A nanobody against a tapeworm fatty-acid binding protein

Our target was a protein with a cytosolic fatty-acid binding domain, from the tapeworm order Cyclophyllidea.

Target sequence: MDGFLGTWKMVSSEGFDQVMIRLGVDYLTRKTGNAIKPVIKIERHPDLPDTFTLQTINTFRSTLVQFKLGEPFLETTVDGRKVKTVITLEKSEHGGSWILRQCQVGDKVADIERRLVGSNEMHVVRSQ

Starting nanobody: EVQLVESGGGLVQAGGSLRLSCVASGITSSLNYMAWYRQPPGNERDWVATIILEWTFYADSVKGRFTVSRDNAKNTLYLQMNSLEPEDTATYYCWDFRRDIWGQGTLVTVSS

Predicted structure:
Amino acid sequence: MDGFLGTWKMVSSEGFDQVMIRLGVDYLTRKTGNAIKPVIKIERHPDLPDTFTLQTINTFRSTLVQFKLGEPFLETTVDGRKVKTVITLEKSEHGGSWILRQCQVGDKVADIERRLVGSNEMHVVRSQ
Amino acid sequence: EVQLVESGGGLVQAGGSLRLSCVASGITSSLNYMAWYRQPPGNERDWVATIILEWTFYADSVKGRFTVSRDNAKNTLYLQMNSLEPEDTATYYCWDFRRDIWGQGTLVTVSS
């Protein structure tokens, strides 16, 4: 987790189109990506052991989740879905870089992979 | 088409041990993203342990007593339960959380 702590600019993202449609983001804004490239803050909880926070902040909304790696928790997603979520850290199969994975289990399973790019940037891929 | 089947539950005296198995059928994928839950009588399911690739995570109530492991050649997830206490009495379930597939459960009863 130490490598993921900090404030990250989401420089690329994939697979969020349906989420943005449910939030009312228009087609041109979705295709330019300006509304979907938030700042991501990942921090260690100051008081609770082995506990982290993941905050996603954009112009219209912010979300915050508190988690321990591998321990499932209930989450309400930014688009209002109630899901059971597991956040984990794993090594990439393609070259040994680390992936922060968020698996959201609701009516369907959504999988969010977060990879660090450079010193303060993050690539985010959502699949469902 | 994927099914998970738990087994190995039963009646055991306090201080005893049991090993639960969770066998995946109808699938060739490895069991890389798995968890154990338990449901005590009259209560909701509680998380017990998670195994992700080579990493394991445990609820505080079972740390040091329970060990999760996996044998991918047999498509089987294990939960070794030692130093069992009456509070461990529950139906135990395995969960493939990336596929959202649950087993049917196996009952463990720990008597004093």
């Amino acid at each position: 987790m130490d490598g993921f702590l900090g404030t990250w600019k989401m420089v690329s993202s994939e697979g969020f189109d349906q989420v943005m449609i449910r939030l009312g983001v228009d087609y041109l804004t979705r295709k330019t990506g300006n509304a979907i490239k938030p700042v991501i803050k990942i921090e260690r909880h100051p008081d609770l052991p082995d506990t982290f926070t993941l905050q996603t902040i954009n112009t219209f909304r912010s979300t915050l989740v508190q988690f321990k790696l591998g321990e499932p928790f209930l989450e309400t997603t930014v688009d209002g879905r109630k899901v059971k979520t597991v956040i984990t850290l794993e090594k990439s199969e393609h070259g040994g870089s680390w992936i922060l994975r968020q698996c959201q289990v609701g009516d369907k399973v959504a999988d969010i992979e977060r990879r660090l790019v450079g010193s303060n940037e993050m690539h985010v891929v959502r699949s469902q | 088409e994927v099914q998970l089947v738990e087994s190995g539950g039963g009646l055991v005296q306090a201080g005893g041990s049991l090993r639960l198995s969770c066998v995946a059928s109808g699938i060739t994928s490895s069991l890389n993203y798995m968890a154990w839950y338990r449901q005590p009588p009259g209560n909701e399911r509680d998380w017990v342990a998670t195994i992700i690739l080579e990493w394991t995570f445990y609820a505080d109530s079972v740390k040091g007593r329970f060990t999760v492991s996996r044998d991918n050649a047999k498509n089987t997830l294990y939960l070794q339960m030692n130093s069992l206490e009456p509070e461990d009495t529950a139906t135990y379930y395995c969960w493939d959380f990336r596929r959202d597939i649950w087993g049917q459960g196996t009952l463990v009863t720990v008597s004093s």

The site was a stretch of strands, including the target's Val86, Thr88, Glu90, Arg101, Cys103, Val105 and Asp111, together with the loop from Lys68 to Pro72. The binder met it with all three CDRs and some framework. I number both chains sequentially, without an antibody scheme. Every structure and binding outcome I describe was computed, not measured.

1. Here's my read on L53K: probably a gain in affinity. In the binder's CDR2, Leu53 had rested against the target's Glu90. Lysine kept that contact and added a salt bridge, so the likely benefit was a positive charge beside an acid. This mutant became the running best.

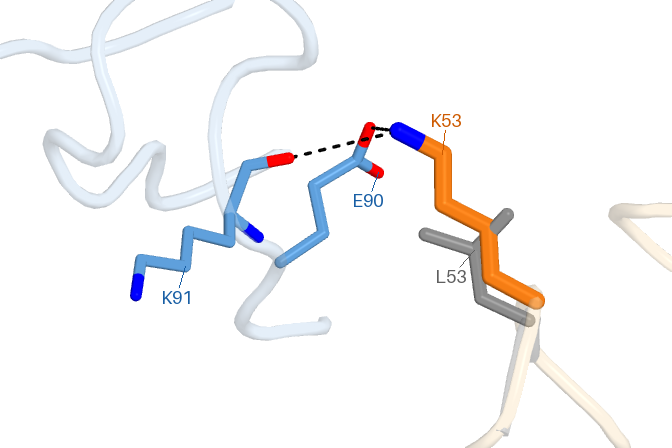
L53K near the target's Glu90 and Lys91, with the old side chain gray, the new one orange and target residues blue. The close-ups each come from a single predicted structure, whose polar contacts are dashed; only those that persist from model to model count as bonds in the text.

2. After Y33T and R99D, the binder was predicted to lose affinity relative to the running best. Tyr33 in CDR1 had hydrogen-bonded to the target's Glu90, and Arg99 in CDR3 had grazed its Val109. Neither replacement held a steady contact, the binder shifted, and its Lys53 lost the salt bridge. Threonine may have been too short, but I couldn't separate the substitutions, and neither was kept.

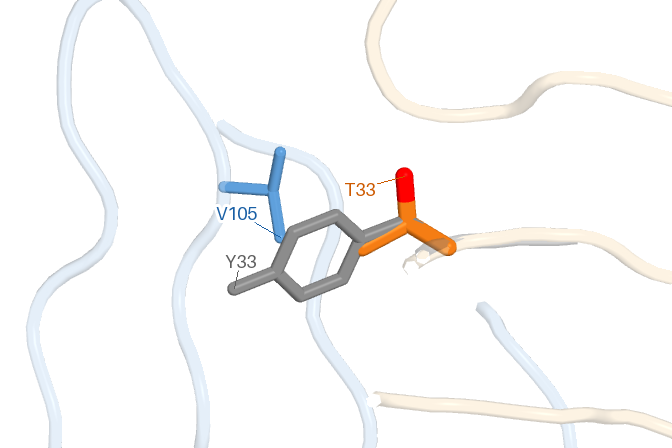
Y33T with the target's Val105, the old binder laid onto the new pose.

3. Mutant F97N had sharply diminished predicted binding and was dropped. The binder's Phe97, in CDR3, had lain against the target's Val86 and Cys103. With asparagine, no reliable placement emerged. I suspect that a small polar amide was a poor replacement for a ring on this nonpolar patch.

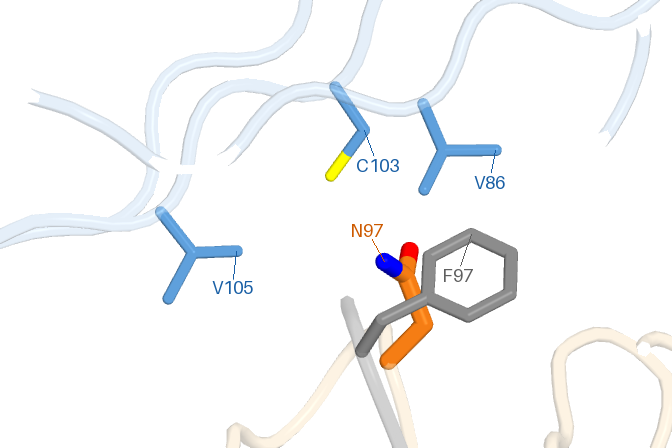
F97N with the target's Val86, Cys103 and Val105.

4. The I52L and F97H variant was predicted to bind far worse, and was also dropped. The binder's Ile52, in CDR2, had touched the target's Thr88, while its Phe97 covered Val86 and Cys103. Moving the aliphatic branch and making the ring more polar left no trustworthy complex, so I couldn't assign the blame.

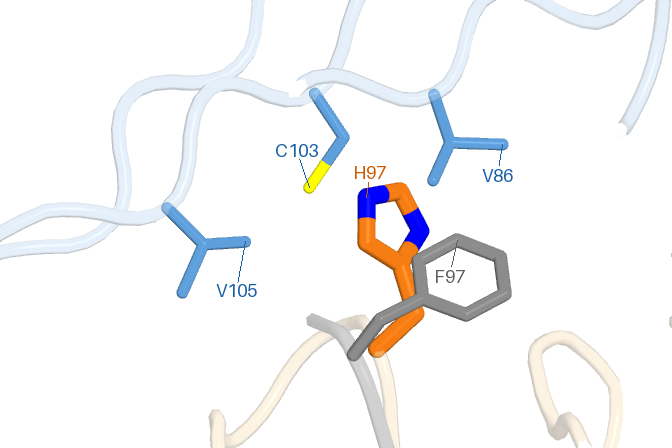
F97H with the target's Val86, Cys103 and Val105, the variant laid onto the earlier design's pose.

5. For the binder carrying F57Y, predicted association was favored over the running best. In CDR2, tyrosine sat against the target's Leu69 and Gly70 just as phenylalanine had. Elsewhere, the binder's Trp47 picked up the target's Gly70, and its Ile52 reached Glu90. The hydroxyl perhaps suited the exposed backbone nearby and encouraged a closer fit. F57Y joined L53K in the running best.

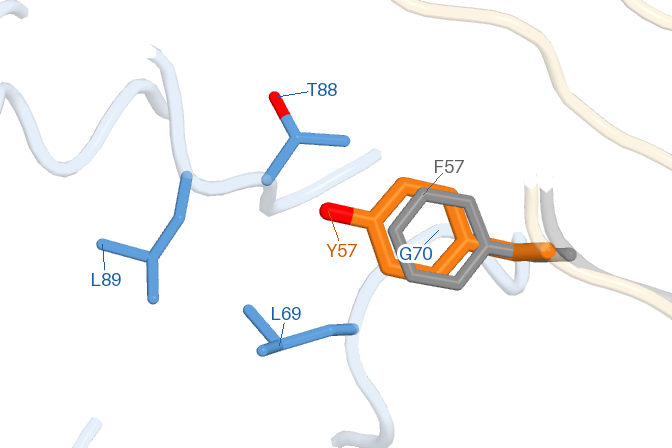
F57Y with the target's Leu69, Gly70, Thr88 and Leu89.

6. My read on F97H with R98H: probably a large loss in affinity. The binder's His97 still touched the target's Val86 and Cys103, and added Val105 and a hydrogen bond to the Lys84 backbone. Next door, His98 leaned on the target's Val109, giving up arginine's salt bridge to Asp111. The binder's Tyr33 also lost its hydrogen bond to the target's Glu90. The new contacts apparently didn't compensate, and both substitutions were discarded.

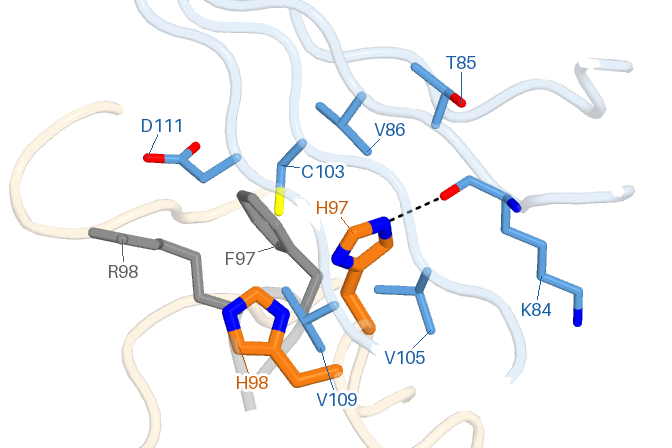
F97H and R98H with target residues including Lys84, Val86, Cys103, Val109 and Asp111.

7. After D100A, predicted affinity fell far below the running best, so aspartate stayed. The binder's Asp100 had rested on the target's Val105, which alanine only brushed, and its Phe97 slipped off Cys103. Aspartate may have helped hold CDR3 in shape, though the contacts alone didn't explain so large a loss.

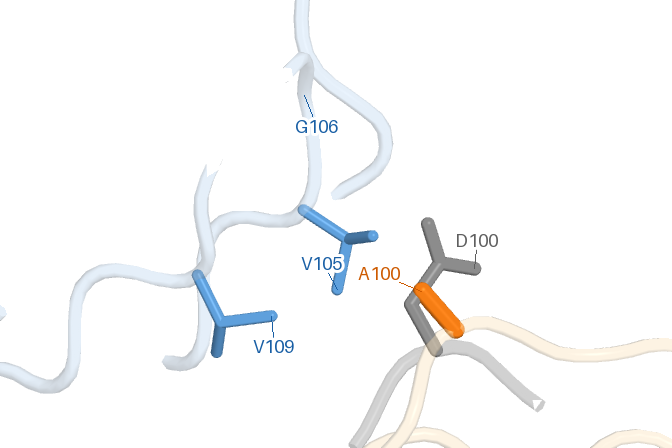
D100A with the target's Val105, Gly106 and Val109.

8. Mutant T50Y showed greatly diminished binding in the prediction and was set aside. The binder's Thr50, in CDR2, had nestled against the target's Gly70 and hydrogen-bonded to its backbone. Tyrosine gave no dependable pose, plausibly because so close an approach left no room for a ring.

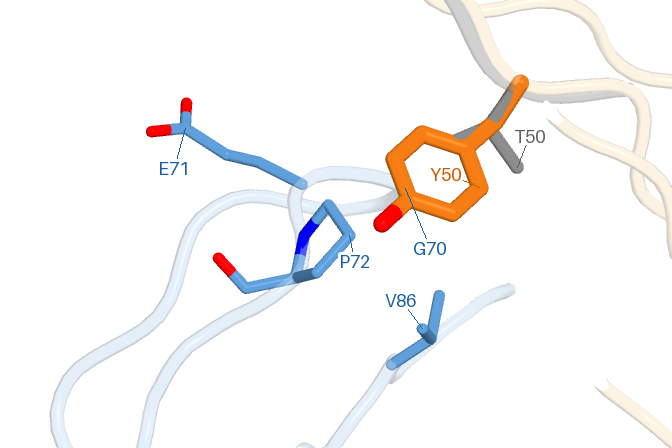
T50Y with the target's Gly70, Glu71, Pro72 and Val86, the variant laid onto the earlier design's pose.

9. The F97E and D100F variant was predicted to bind far worse and went no further. It put a charge where the binder had met the target's Val86 and Cys103, and a bulky ring where it had met Val105. No convincing complex formed. Burying a carboxylate is usually costly, but either substitution could have been responsible.

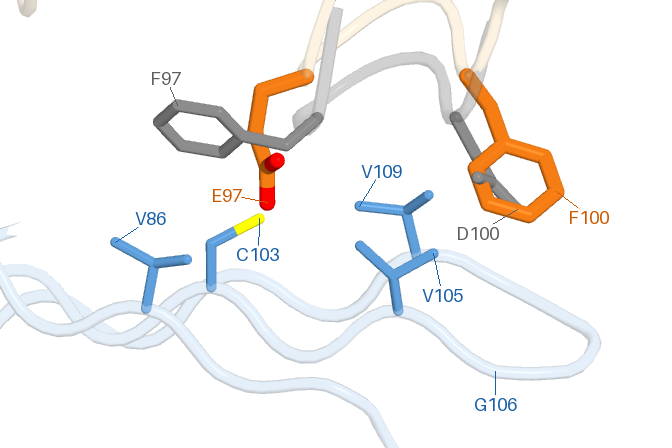
F97E and D100F with the target's Val86, Cys103, Val105, Gly106 and Val109.

10. With K53H and F97Y, predicted association was on par with the running best. The binder's His53 touched the target's Glu90 without the salt bridge, while its Tyr97 kept Val86 and Cys103. Retaining a six-membered ring seemed acceptable, although opposing effects could have cancelled. Neither substitution was carried forward.

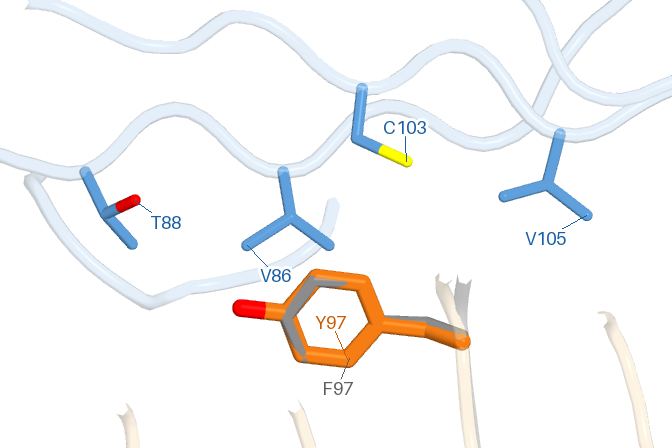
F97Y with the target's Val86, Thr88, Cys103 and Val105.

11. My read on T28S: probably no real difference in affinity. Neither threonine nor serine at this CDR1 position made steady contact with the target, so removing a methyl group presumably mattered little. Threonine stayed.

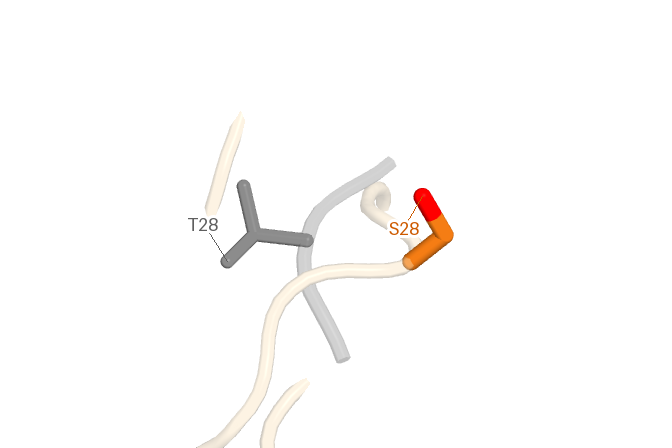
T28S, with no target residue close enough to draw.

12. After Y33Q and I52F, the binder was expected to lose affinity relative to the running best. Its Tyr33 had hydrogen-bonded to the target's Glu90 and touched Arg101, whereas glutamine made no lasting contact. The binder's Phe52 kept the target's Thr88 and Glu90 and reached Arg101, but that evidently didn't rescue the pair, which was dropped. As before, tyrosine had not been replaced on its own.

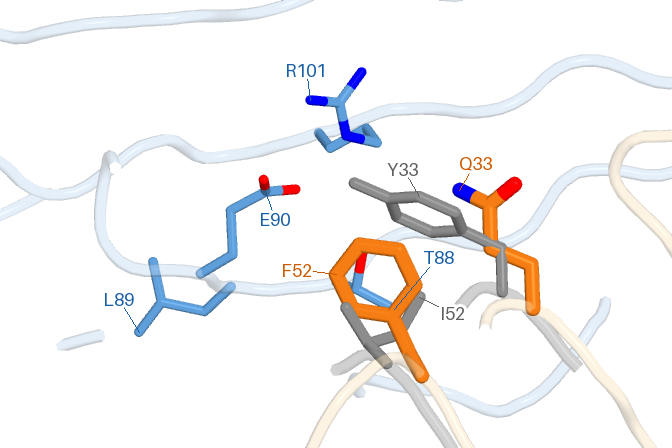
I52F and Y33Q with the target's Thr88, Leu89, Glu90 and Arg101.

13. Mutant S30G left predicted binding preserved. This CDR1 position had no steady hold on the target as either serine or glycine, which fitted the outcome. The running best was unchanged.

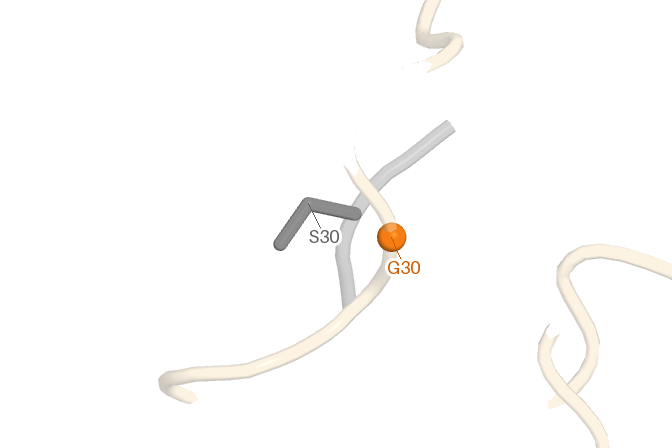
S30G, with no target residue near enough to show.

14. The S30G and I52V variant was predicted to bind better. The binder's Gly30 again stayed clear of the target, and its Val52 met Thr88 and Glu90 as isoleucine had. Since S30G alone had been neutral, valine was the likelier cause. The smaller side chain may have fitted more comfortably, but the contacts didn't show why. Both substitutions entered the running best.

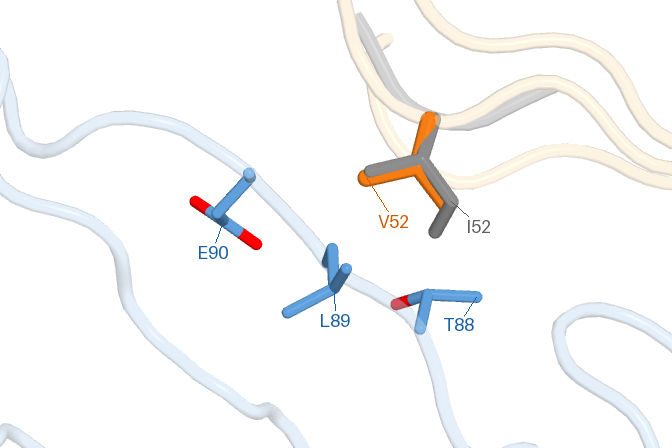
I52V with the target's Thr88, Leu89 and Glu90.

15. For the binder carrying F97T, predicted association was disfavored relative to the running best. Phenylalanine had covered the target's Val86 and Cys103, while threonine only skimmed Cys103, Val105 and Val109. It was probably too small to fill the space, and was not kept.

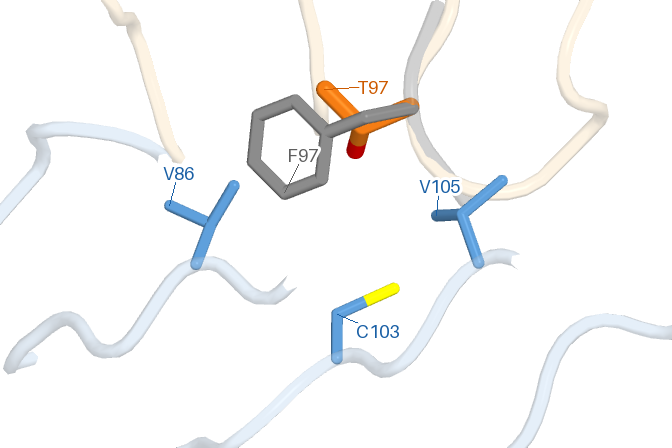
F97T with the target's Val86, Cys103 and Val105.

16. My read on W55G: probably no real change in affinity. In CDR2, Trp55 had spread across the target's Glu90, Lys91 and Trp98. Glycine gave all that up, and the binder's Lys53 lost its salt bridge, while its Trp95 gained the target's Pro72. The contacts didn't explain the parity, but it warned me that a large contact needn't be an essential one. Tryptophan stayed.

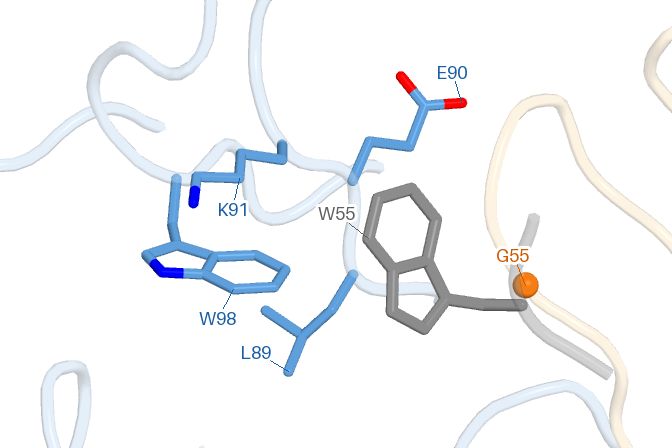
W55G with the target's Leu89, Glu90, Lys91 and Trp98.

17. After F97W, predicted affinity dropped below the running best. Tryptophan still met the target's Val86 and Cys103, but the binder's Tyr33 left Arg101 and its Val52 left Glu90. The larger ring may have nudged its neighbors out of place, and it was not adopted.

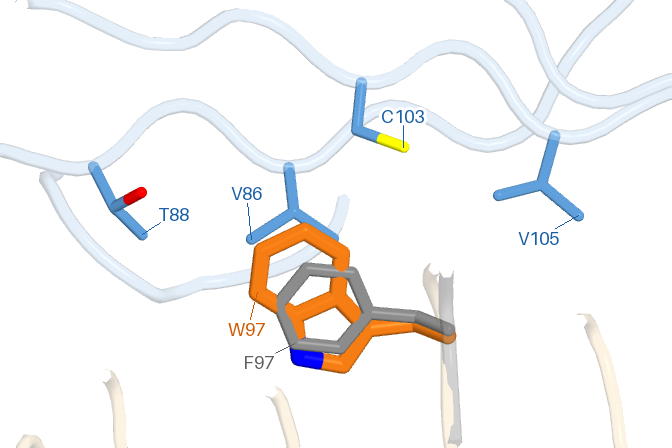
F97W with the target's Val86, Thr88, Cys103 and Val105.

18. Mutant V52N had diminished predicted binding, so valine stayed. Asparagine kept touching the target's Thr88 and hydrogen-bonded to both Thr88 and Glu90. However, the binder's Tyr33 no longer lay against the target's Glu90, and its Lys53 lost a hydrogen bond to the Lys91 backbone. The new bonds perhaps failed to repay the cost of pulling an amide out of water.

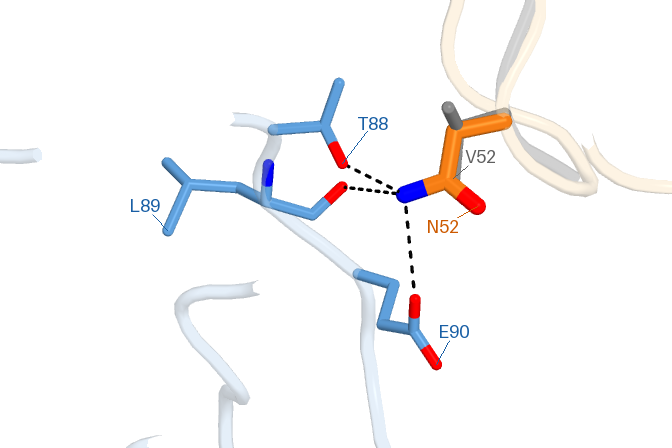
V52N with the target's Thr88, Leu89 and Glu90.

19. The F97L variant was predicted to bind worse and was not kept. Leucine retained the target's Val86 and Cys103 and added Val105, so the contacts offered no obvious reason. I inferred that being nonpolar wasn't enough here, and that the flat ring's shape mattered.

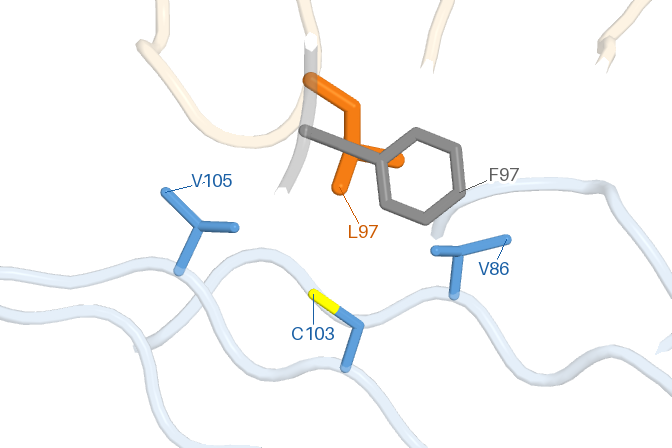
F97L with the target's Val86, Cys103 and Val105.

The best design overall was mutant 14, carrying S30G, I52V, L53K and F57Y. It was predicted to bind far better than the starting nanobody, with a confidently modelled interface.

Final sequence: EVQLVESGGGLVQAGGSLRLSCVASGITSGLNYMAWYRQPPGNERDWVATIVKEWTYYADSVKGRFTVSRDNAKNTLYLQMNSLEPEDTATYYCWDFRRDIWGQGTLVTVSS

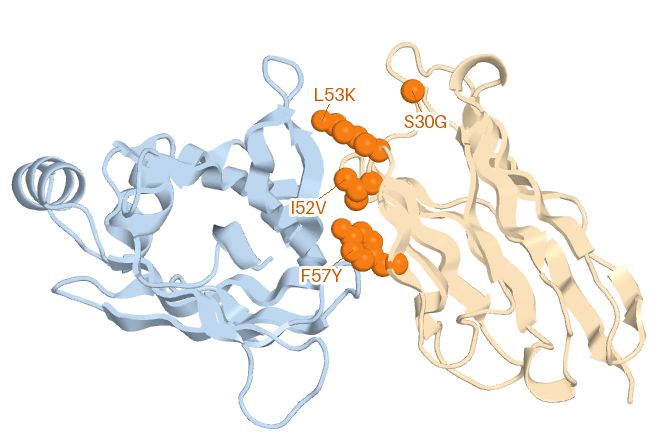
The final complex, with the target pale blue, the binder pale orange and side chains that differ from the start as orange spheres.

So what did this target want? Over its Val86 and Cys103, the predictions favored phenylalanine at binder position 97. Tyrosine was tolerated in a double mutant, while smaller, aliphatic or bulkier replacements fared worse. Nearby, they favored keeping the binder's Asp100 against the target's Val105, and probably its Arg98 opposite Asp111.

Around the target's Thr88 and Glu90, they favored a compact nonpolar valine at binder position 52 and lysine at 53, although the salt bridge appeared dispensable in some mutants. Keeping the binder's Tyr33 also looked prudent, on the evidence of double mutants only. Against the target's Leu69 and Gly70, they favored tyrosine at binder position 57 and the small, hydrogen-bonding threonine at 50, with framework Tyr37 and Trp47, both untested, resting on the target's Pro72.

Binder positions 28, 30 and 55 tolerated the substitutions tried. What the predictions argued against was bulk at 50, shortening 100 to alanine, and trading well-fitted nonpolar side chains at 52 or 97 for polar ones, even when those brought new hydrogen bonds.